Design review of a minibinder against 4-oxalocrotonate tautomerase

The target is bacterial 4-oxalocrotonate tautomerase.

Target sequence: MPLTLTLTEGVLPAGQEQLAFTRLSDAMIKWHGWTGNAAITANIVGSIHILPVSQTFSGSQPASVAFVEWKVPAFAFSSREIQSGYIEEATSIIHAMSGGRQPRERIWVNVVHAVDGAWGIGGMALTNAQLAG

Starting binder sequence: GREEAARNLKIAKGLFYDIVEPYAAANTEPFNDAEFYGIVDELSFLKHKIYYLVEDEGAPTEEQQAEVARLFEAFQAEYEKFKAYVARKAGQ

Computed backbone of the complex, before any changes:
Amino acid sequence: MPLTLTLTEGVLPAGQEQLAFTRLSDAMIKWHGWTGNAAITANIVGSIHILPVSQTFSGSQPASVAFVEWKVPAFAFSSREIQSGYIEEATSIIHAMSGGRQPRERIWVNVVHAVDGAWGIGGMALTNAQLAG
Amino acid sequence: GREEAARNLKIAKGLFYDIVEPYAAANTEPFNDAEFYGIVDELSFLKHKIYYLVEDEGAPTEEQQAEVARLFEAFQAEYEKFKAYVARKAGQ
Repeated sequence: MPLTLTLTEGVLPAGQEQLAFTRLSDAMIKWHGWTGNAAITANIVGSIHILPVSQTFSGSQPASVAFVEWKVPAFAFSSREIQSGYIEEATSIIHAMSGGRQPRERIWVNVVHAVDGAWGIGGMALTNAQLAG
Repeated sequence: GREEAARNLKIAKGLFYDIVEPYAAANTEPFNDAEFYGIVDELSFLKHKIYYLVEDEGAPTEEQQAEVARLFEAFQAEYEKFKAYVARKAGQ
């Protein structure tokens, strides 16, 4: 389940980006009741992208942003409680870690379900069920 | 009842958004502390579970109202941990 964290430089204090990734991942696990599930944790992969303000935009103008994006199997992120709870908590994590300076309206959390059978890992086209293990 | 559940939600939201989150934002070093993060995360989680039963699902049933009361007790207990943490750090 890839997590991509895109941040304008300076949104988070220097050196805090890895902690933000960990907090966003831990919240996803907690909201699904997956705490302590090593198989699920092993399937969390991702990247952090730090960009200058001249390359991040809101309303077609340079602006500080934070984008949290997940790709998940169909069995994940499938209830309204989890969707609303995680999105709220992920927004609060980034907002608080920014010292309250990153406005909440420029923190976007988007979770995408991959098409079943479209998990390309190691050259294998895995289903959602095969990804769960 | 229903009025008590709505009152509990208003209190939990107020404590979280007016006190807890602003403290965490102003004090980023404590936010790196696993103990502190665990308290803040649990308060956020409990606040949202209460919200979901009171507002996001529509009017709560009597069983859901009882669940809100239990969640609010848990929220209050966790908020006491938050206050104790803040007091310990202020004493350092």

All structures and binding outcomes here are computed predictions, not measurements.

Trial 1 makes T28V/F31Y in the binder's second helix, and the variant is predicted to gain a great deal of affinity. T28 has no lasting contact, while V28 grazes target P13, A96, M97 and G99. F31 rests on target M97 and makes a backbone hydrogen bond to target R23; Y31 lies against both and also reaches target A96. Elsewhere, binder Y37 meets target L19, and binder D41 moves its salt bridge from target K30 to R23. Fuller coverage of a largely nonpolar patch may explain the gain, though neither change is tested alone. Both are carried forward.

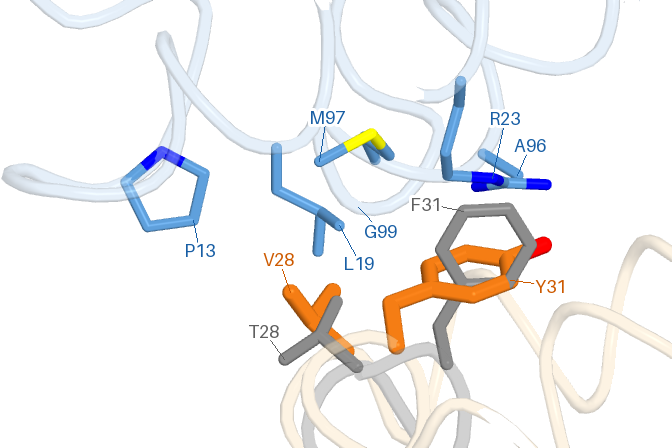
F31Y and T28V near target P13, R23, A96 and M97, with old side chains gray, new ones orange and target residues blue. The close-ups each come from a single predicted structure, whose polar contacts are dashed; the text counts only contacts that most of the models share.

With N32Q/S44A in place, the binder in trial 2 is predicted to underperform the best design so far. Binder N32 hydrogen-bonds to target Q16, whereas the longer Q32 only brushes target L19. In the binder's third helix, A44 sits more firmly against target E89 than serine does. The lost contact with Q16 may be the cost, but the two changes cannot be separated. Neither is kept.

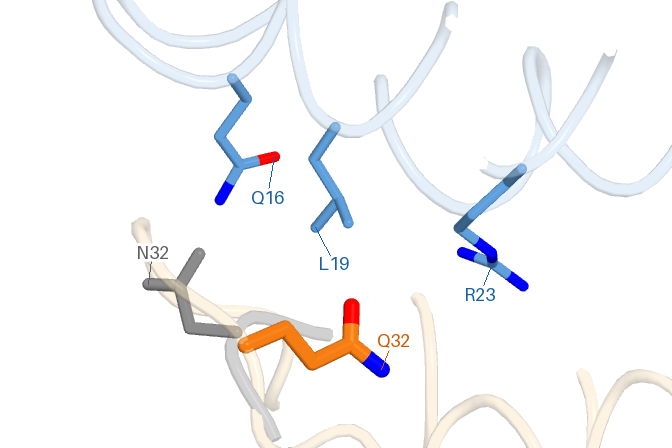
N32Q beside target Q16, L19 and R23.

For A25I/S44H, in trial 3, the predicted direction of binding is downward. In the binder's first helix, I25 meets the same target A96 and G99 as alanine, so its bulk finds no new partner. Binder H44 presses against target E88 and E89, where serine only skims E89. One or both sites may prefer a small residue, and the pair is dropped.

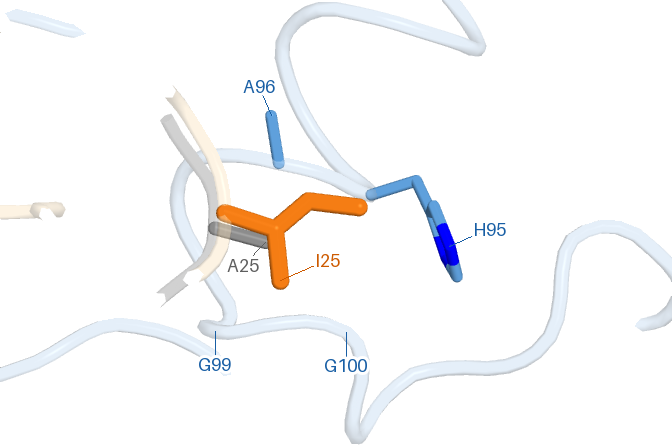
A25I beside target H95, A96, G99 and G100.

The Y31K/N32L/D41W/Y52K variant of trial 4 is expected to lose much of its affinity. It cannot be placed reliably on the target, so only the old contacts are known: binder Y31 on target R23, A96 and M97, binder N32 with target Q16, binder D41 with target R23, and binder Y52 on target R80 and E81. Both new lysines replace rings that lie against arginines, which could bring repulsion, but no single change can be blamed. All four are discarded.

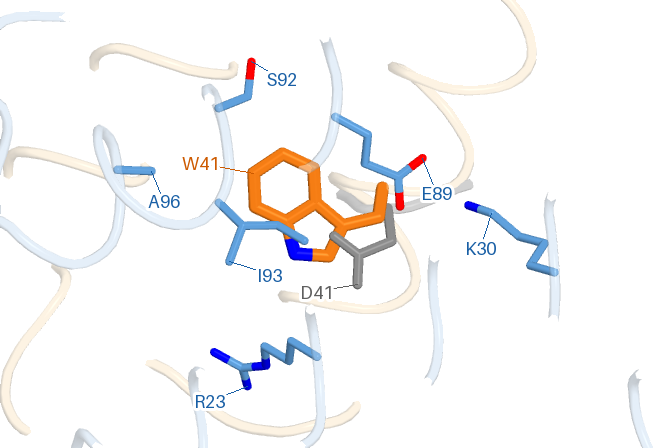
D41W among target R23, K30, E89 and I93.

With D33E/D41S, the binder in trial 5 is predicted to outperform the best design so far. Binder D41 forms a salt bridge with target R23 but also sits near the negative target E89. Neutral S41 hydrogen-bonds to target K30 and E89 instead, and relief of that repulsion is a plausible source of the gain. The loop change may contribute too, since binder E33 lightly reaches target R23 where D33 has no regular partner. Binder Y17 settles against target E88, while binder E42 loses its salt bridge to target K30. Both changes are carried forward.

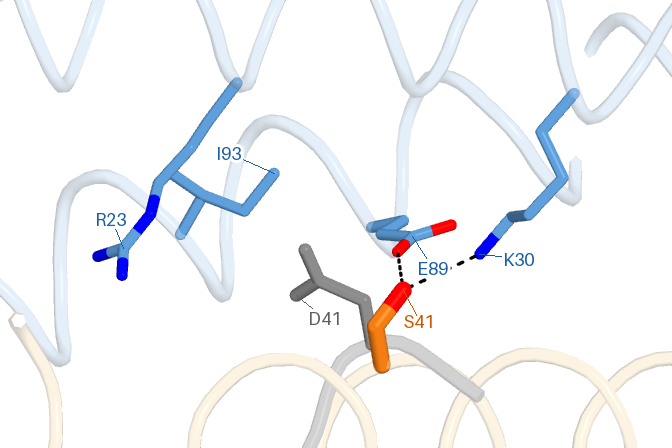
D41S among target R23, K30, E89 and I93.

Trial 6 tries Y17L/D56T, and predicted binding moves down. Y17, in the binder's first helix, lies against target E88 and hydrogen-bonds to it. Leucine has no hydroxyl to offer and keeps no stable contact. Binder position 56 stays off the target with either residue, so the missing tyrosine is the likelier cause. A new hydrogen bond from binder H48 to target E88 apparently does not compensate, and the changes are dropped.

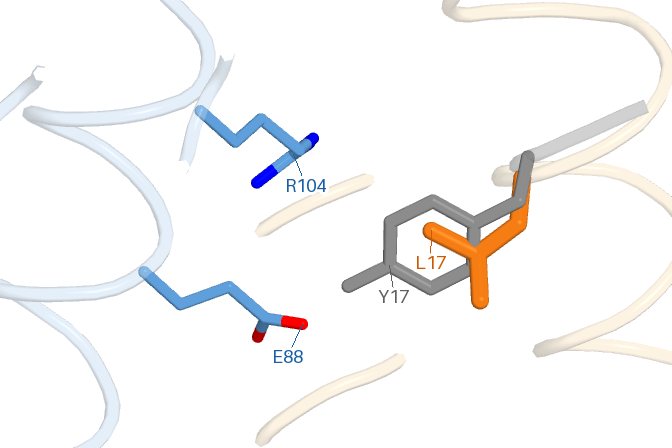
Y17L near target E88 and R104.

In trial 7, the Y17L/A25Q/V28T/N32D variant is predicted to lose affinity by a wide margin. Binder L17 again gives up target E88, and binder Q25 hydrogen-bonds to target H95 in place of alanine's contact with A96. Binder T28 no longer grazes target M97. Binder D32 keeps the backbone hydrogen bond to target R23 but loses asparagine's contacts with target Q16 and L19. These losses probably add up, and none of the changes is kept.

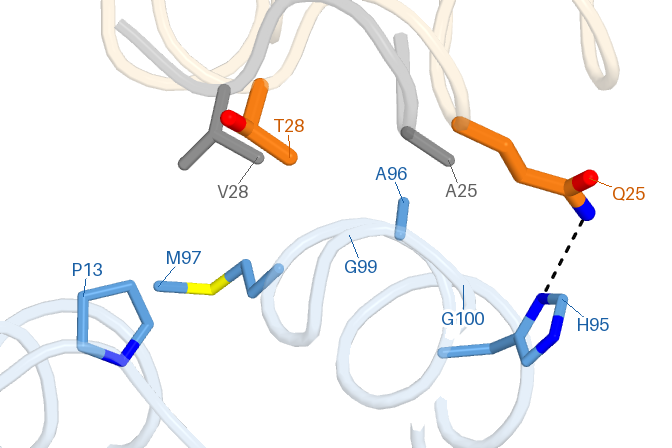
A25Q and V28T near target P13, H95, A96 and M97.

With A25L/N32T in trial 8, the binder is expected to fall far short of the best design so far. Binder L25 extends from target A96 onto H95, while binder T32 retains target L19 and R23 but loses the hydrogen bond to Q16. Binder E21 also loses its hydrogen bond to target S92, and binder Y17 sits less closely on target E88, suggesting that the larger leucine disturbs the first helix. The pair is set aside.

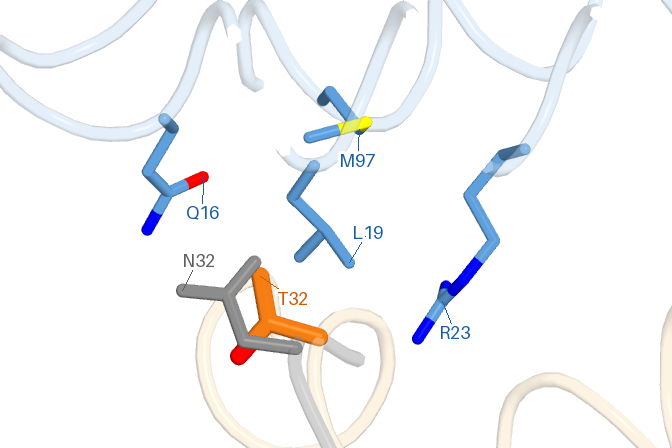
N32T near target Q16, L19, R23 and M97.

For F16G/F45L, in trial 9, predicted binding runs sharply downward, and no dependable bound structure emerges. Beforehand, binder F45 lies against target K30 and W31, while binder F16 only brushes target S92. Leucine may fit the tryptophan and lysine less well than a flat ring does, and glycine may destabilize the first helix. Either could account for the result, and both phenylalanines stay.

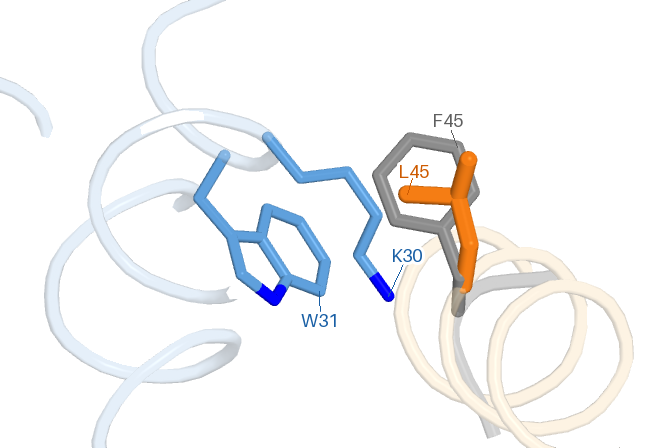
F45L beside target K30 and W31, with the variant laid onto the earlier design's pose.

The A24M/S44W variant of trial 10 is predicted to suffer a large loss of affinity. Binder A24 and S44 make only glancing contact, with target A96 and E89 respectively. The variant's placement is too uncertain to read new contacts from. Light contact need not mean spare room, and one or both larger side chains may hold the surfaces apart. Neither is adopted.

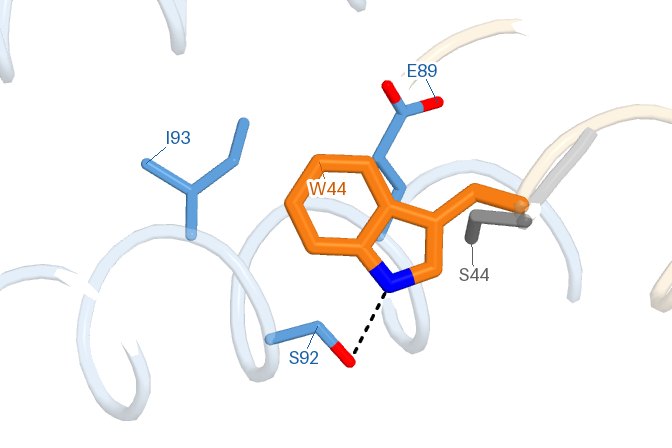
S44W near target E89, S92 and I93.

With F16Y/Y37R/S41D/Y52F, the binder in trial 11 is predicted to do much worse than the best design so far, again without a trustworthy model of the complex. The changes replace binder Y37, which rests on target R23 and I93, and binder S41, which hydrogen-bonds to target K30 and E89. Arginine near R23 and aspartate near E89 could each be repelled, although the two conservative aromatic swaps cannot be cleared. All are dropped.

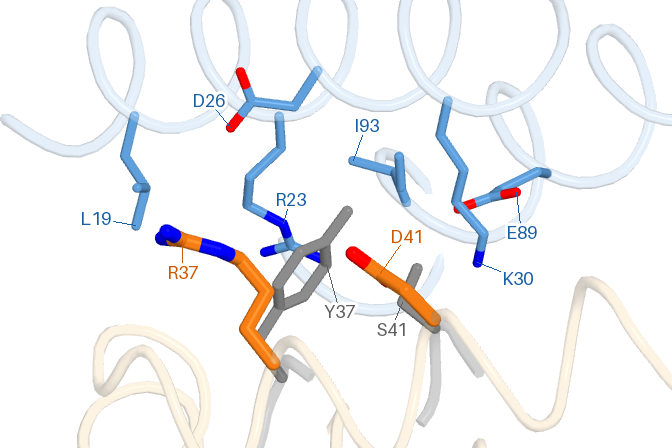
Y37R and S41D among target R23, D26, K30, E89 and I93.

Trial 12 makes Y37R/S41D/D56E/Y85F, and computed binding heads steeply down. Here the like charges are visible: binder R37 lies against target R23 and loses I93, while binder D41 sits near target E89 without serine's hydrogen bond to it. Binder E56 gains a salt bridge with target R80, and binder position 85 remains out of contact. The repulsions seem to outweigh the new bridge, and the variant is not kept.

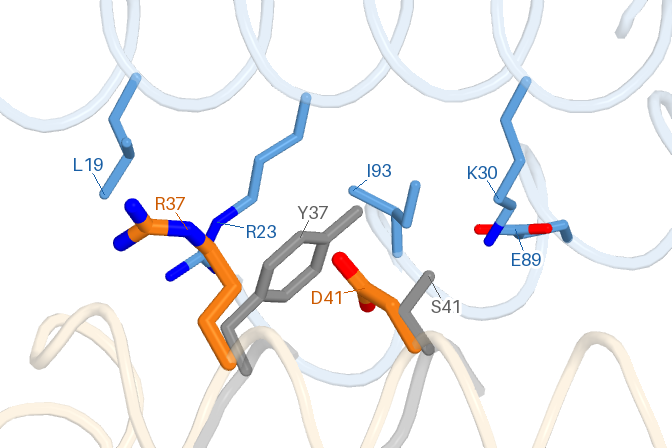
S41D and Y37R among target L19, R23, K30, E89 and I93.

The E33L/Y52Q variant of trial 13 is expected to lose affinity. Binder position 33 skims target R23 with either side chain. Binder Y52 spans target R80 and E81, whereas Q52 keeps E81, leaves R80 and hydrogen-bonds to target S84. A broad ring across those long side chains may be worth more than the added hydrogen bond. Both changes are left behind.

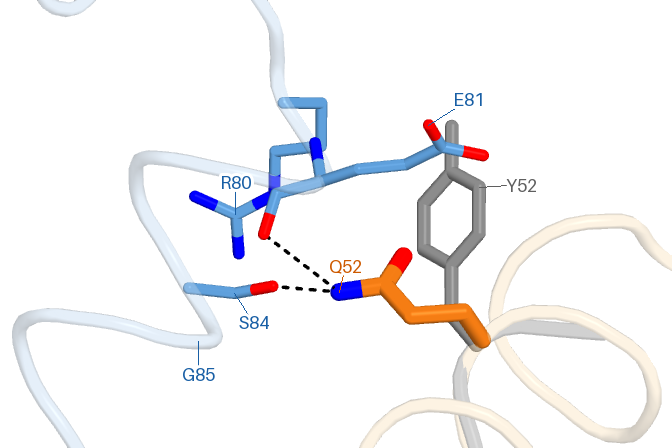
Y52Q near target R80, E81, S84 and G85.

With V28T/Y37R in trial 14, the binder is predicted to trail the best design so far. Binder T28 keeps valine's light contacts. Binder R37 trades target I93 for L19 and again brings positive charge to target R23. Binder Y31 also loses its backbone hydrogen bond to R23 and its contact with target A96. Repulsion may be unsettling this patch, though threonine could share the blame. Neither change is retained.

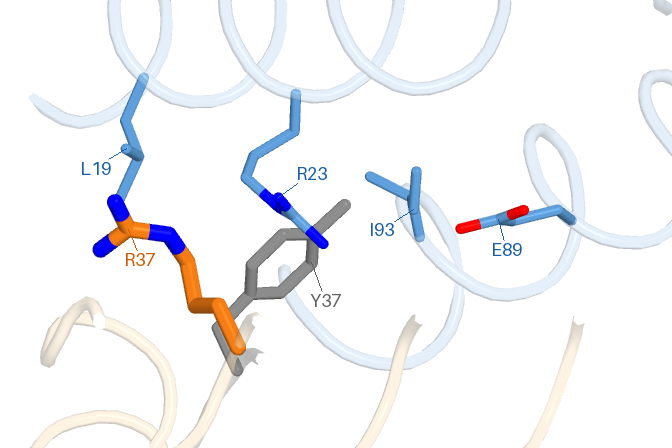
Y37R among target L19, R23, E89 and I93.

For F16W/N32Q/P60L/Y85F, in trial 15, the predicted direction of binding is upward. Binder W16 brushes target S92 just as phenylalanine does, and binder positions 60 and 85 have no lasting contact before or after. Binder Q32 keeps the backbone hydrogen bond to target R23, leaves target L19, and rests against target Q16 instead of hydrogen-bonding to it. The contacts do not explain the gain, and N32Q also belongs to the losing pair in trial 2, so it earns no separate credit. All four are carried forward.

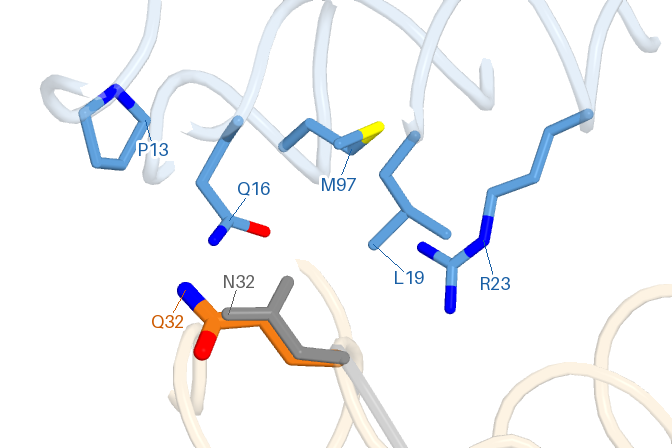
N32Q near target P13, Q16, L19 and R23.

The E21R/A25E/F45Y/K47R variant of trial 16 is predicted to lose affinity heavily. Binder E21 hydrogen-bonds to target S92 and forms a salt bridge with target R104; R21 forfeits both and sets its positive charge against R104. Binder E25 makes its own bridge to R104 and a hydrogen bond to target H95. Binder Y45 still meets target K30 and W31, and binder R47 still pairs with target E88. The charge reversal is the leading suspect, though it is not isolated. None is kept.

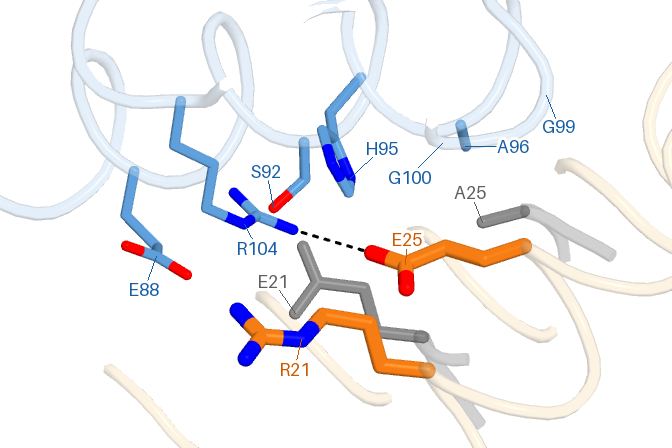
A25E and E21R near target S92, H95, A96 and R104.

With H48Y/Y52W in trial 17, the binder is expected to underperform the best design so far. Binder H48 nestles against target W31, S84 and G85, hydrogen-bonding to S84, E88 and the G85 backbone. Y48 preserves the close packing but hydrogen-bonds only to S84. Binder W52 covers target R80 and E81 as tyrosine does, and binder S44 loses its close fit on target E89. The compact histidine ring, with its two nitrogens, probably suits this polar site better. The pair is dropped.

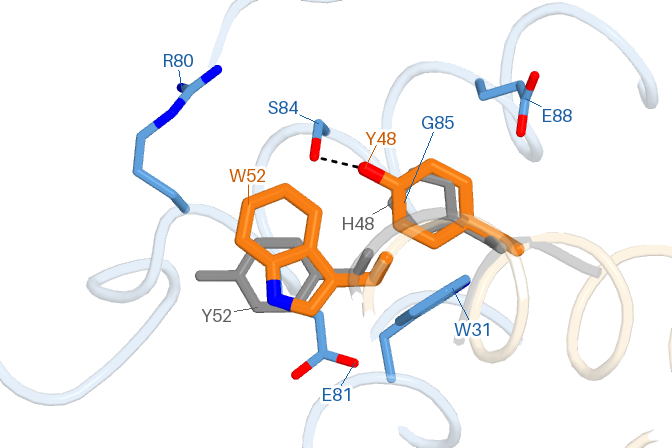
H48Y and Y52W near target W31, R80, E81, S84, G85 and E88.

The best design overall comes from trial 15 and carries F16W/T28V/F31Y/N32Q/D33E/D41S/P60L/Y85F. It is predicted to bind far better than the starting design, and its interface is modelled with confidence.

Final binder sequence: GREEAARNLKIAKGLWYDIVEPYAAANVEPYQEAEFYGIVSELSFLKHKIYYLVEDEGALTEEQQAEVARLFEAFQAEYEKFKAFVARKAGQ

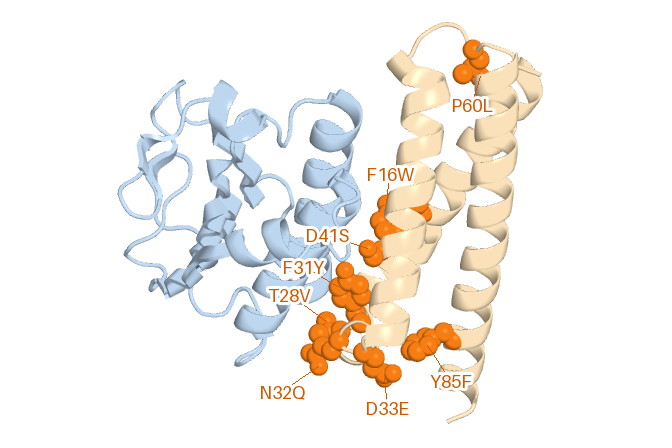
The final complex, with the target pale blue, the binder pale orange and side chains that differ from the start as orange spheres.

Because every trial combines changes, preferences at single positions remain inferences. On the binder's third helix, the predictions favor aromatic rings: Y37 on target R23 and I93, F45 on target K30 and W31, and Y52 on target R80 and E81. Among these, they favor a small, neutral hydrogen-bonding residue at binder position 41, serine at 44, and histidine at 48 facing target S84, G85 and E88. Binder K47 and K49 supply positive partners for target E88 and E81.

On the binder's first two helices, the predictions favor Y17 for its hydrogen bond to target E88, an acid at 21 for target S92 and R104, and alanine at 25 against target A96. Binder V28 and Y31 together suit the patch around target A96 and M97, and an amide at binder position 32 can reach target Q16. The predictions disfavor like charges, namely arginine at binder 21 or 37 and aspartate at 41, as well as added bulk at binder 24, 25 and 44, even where the larger side chain gains a contact.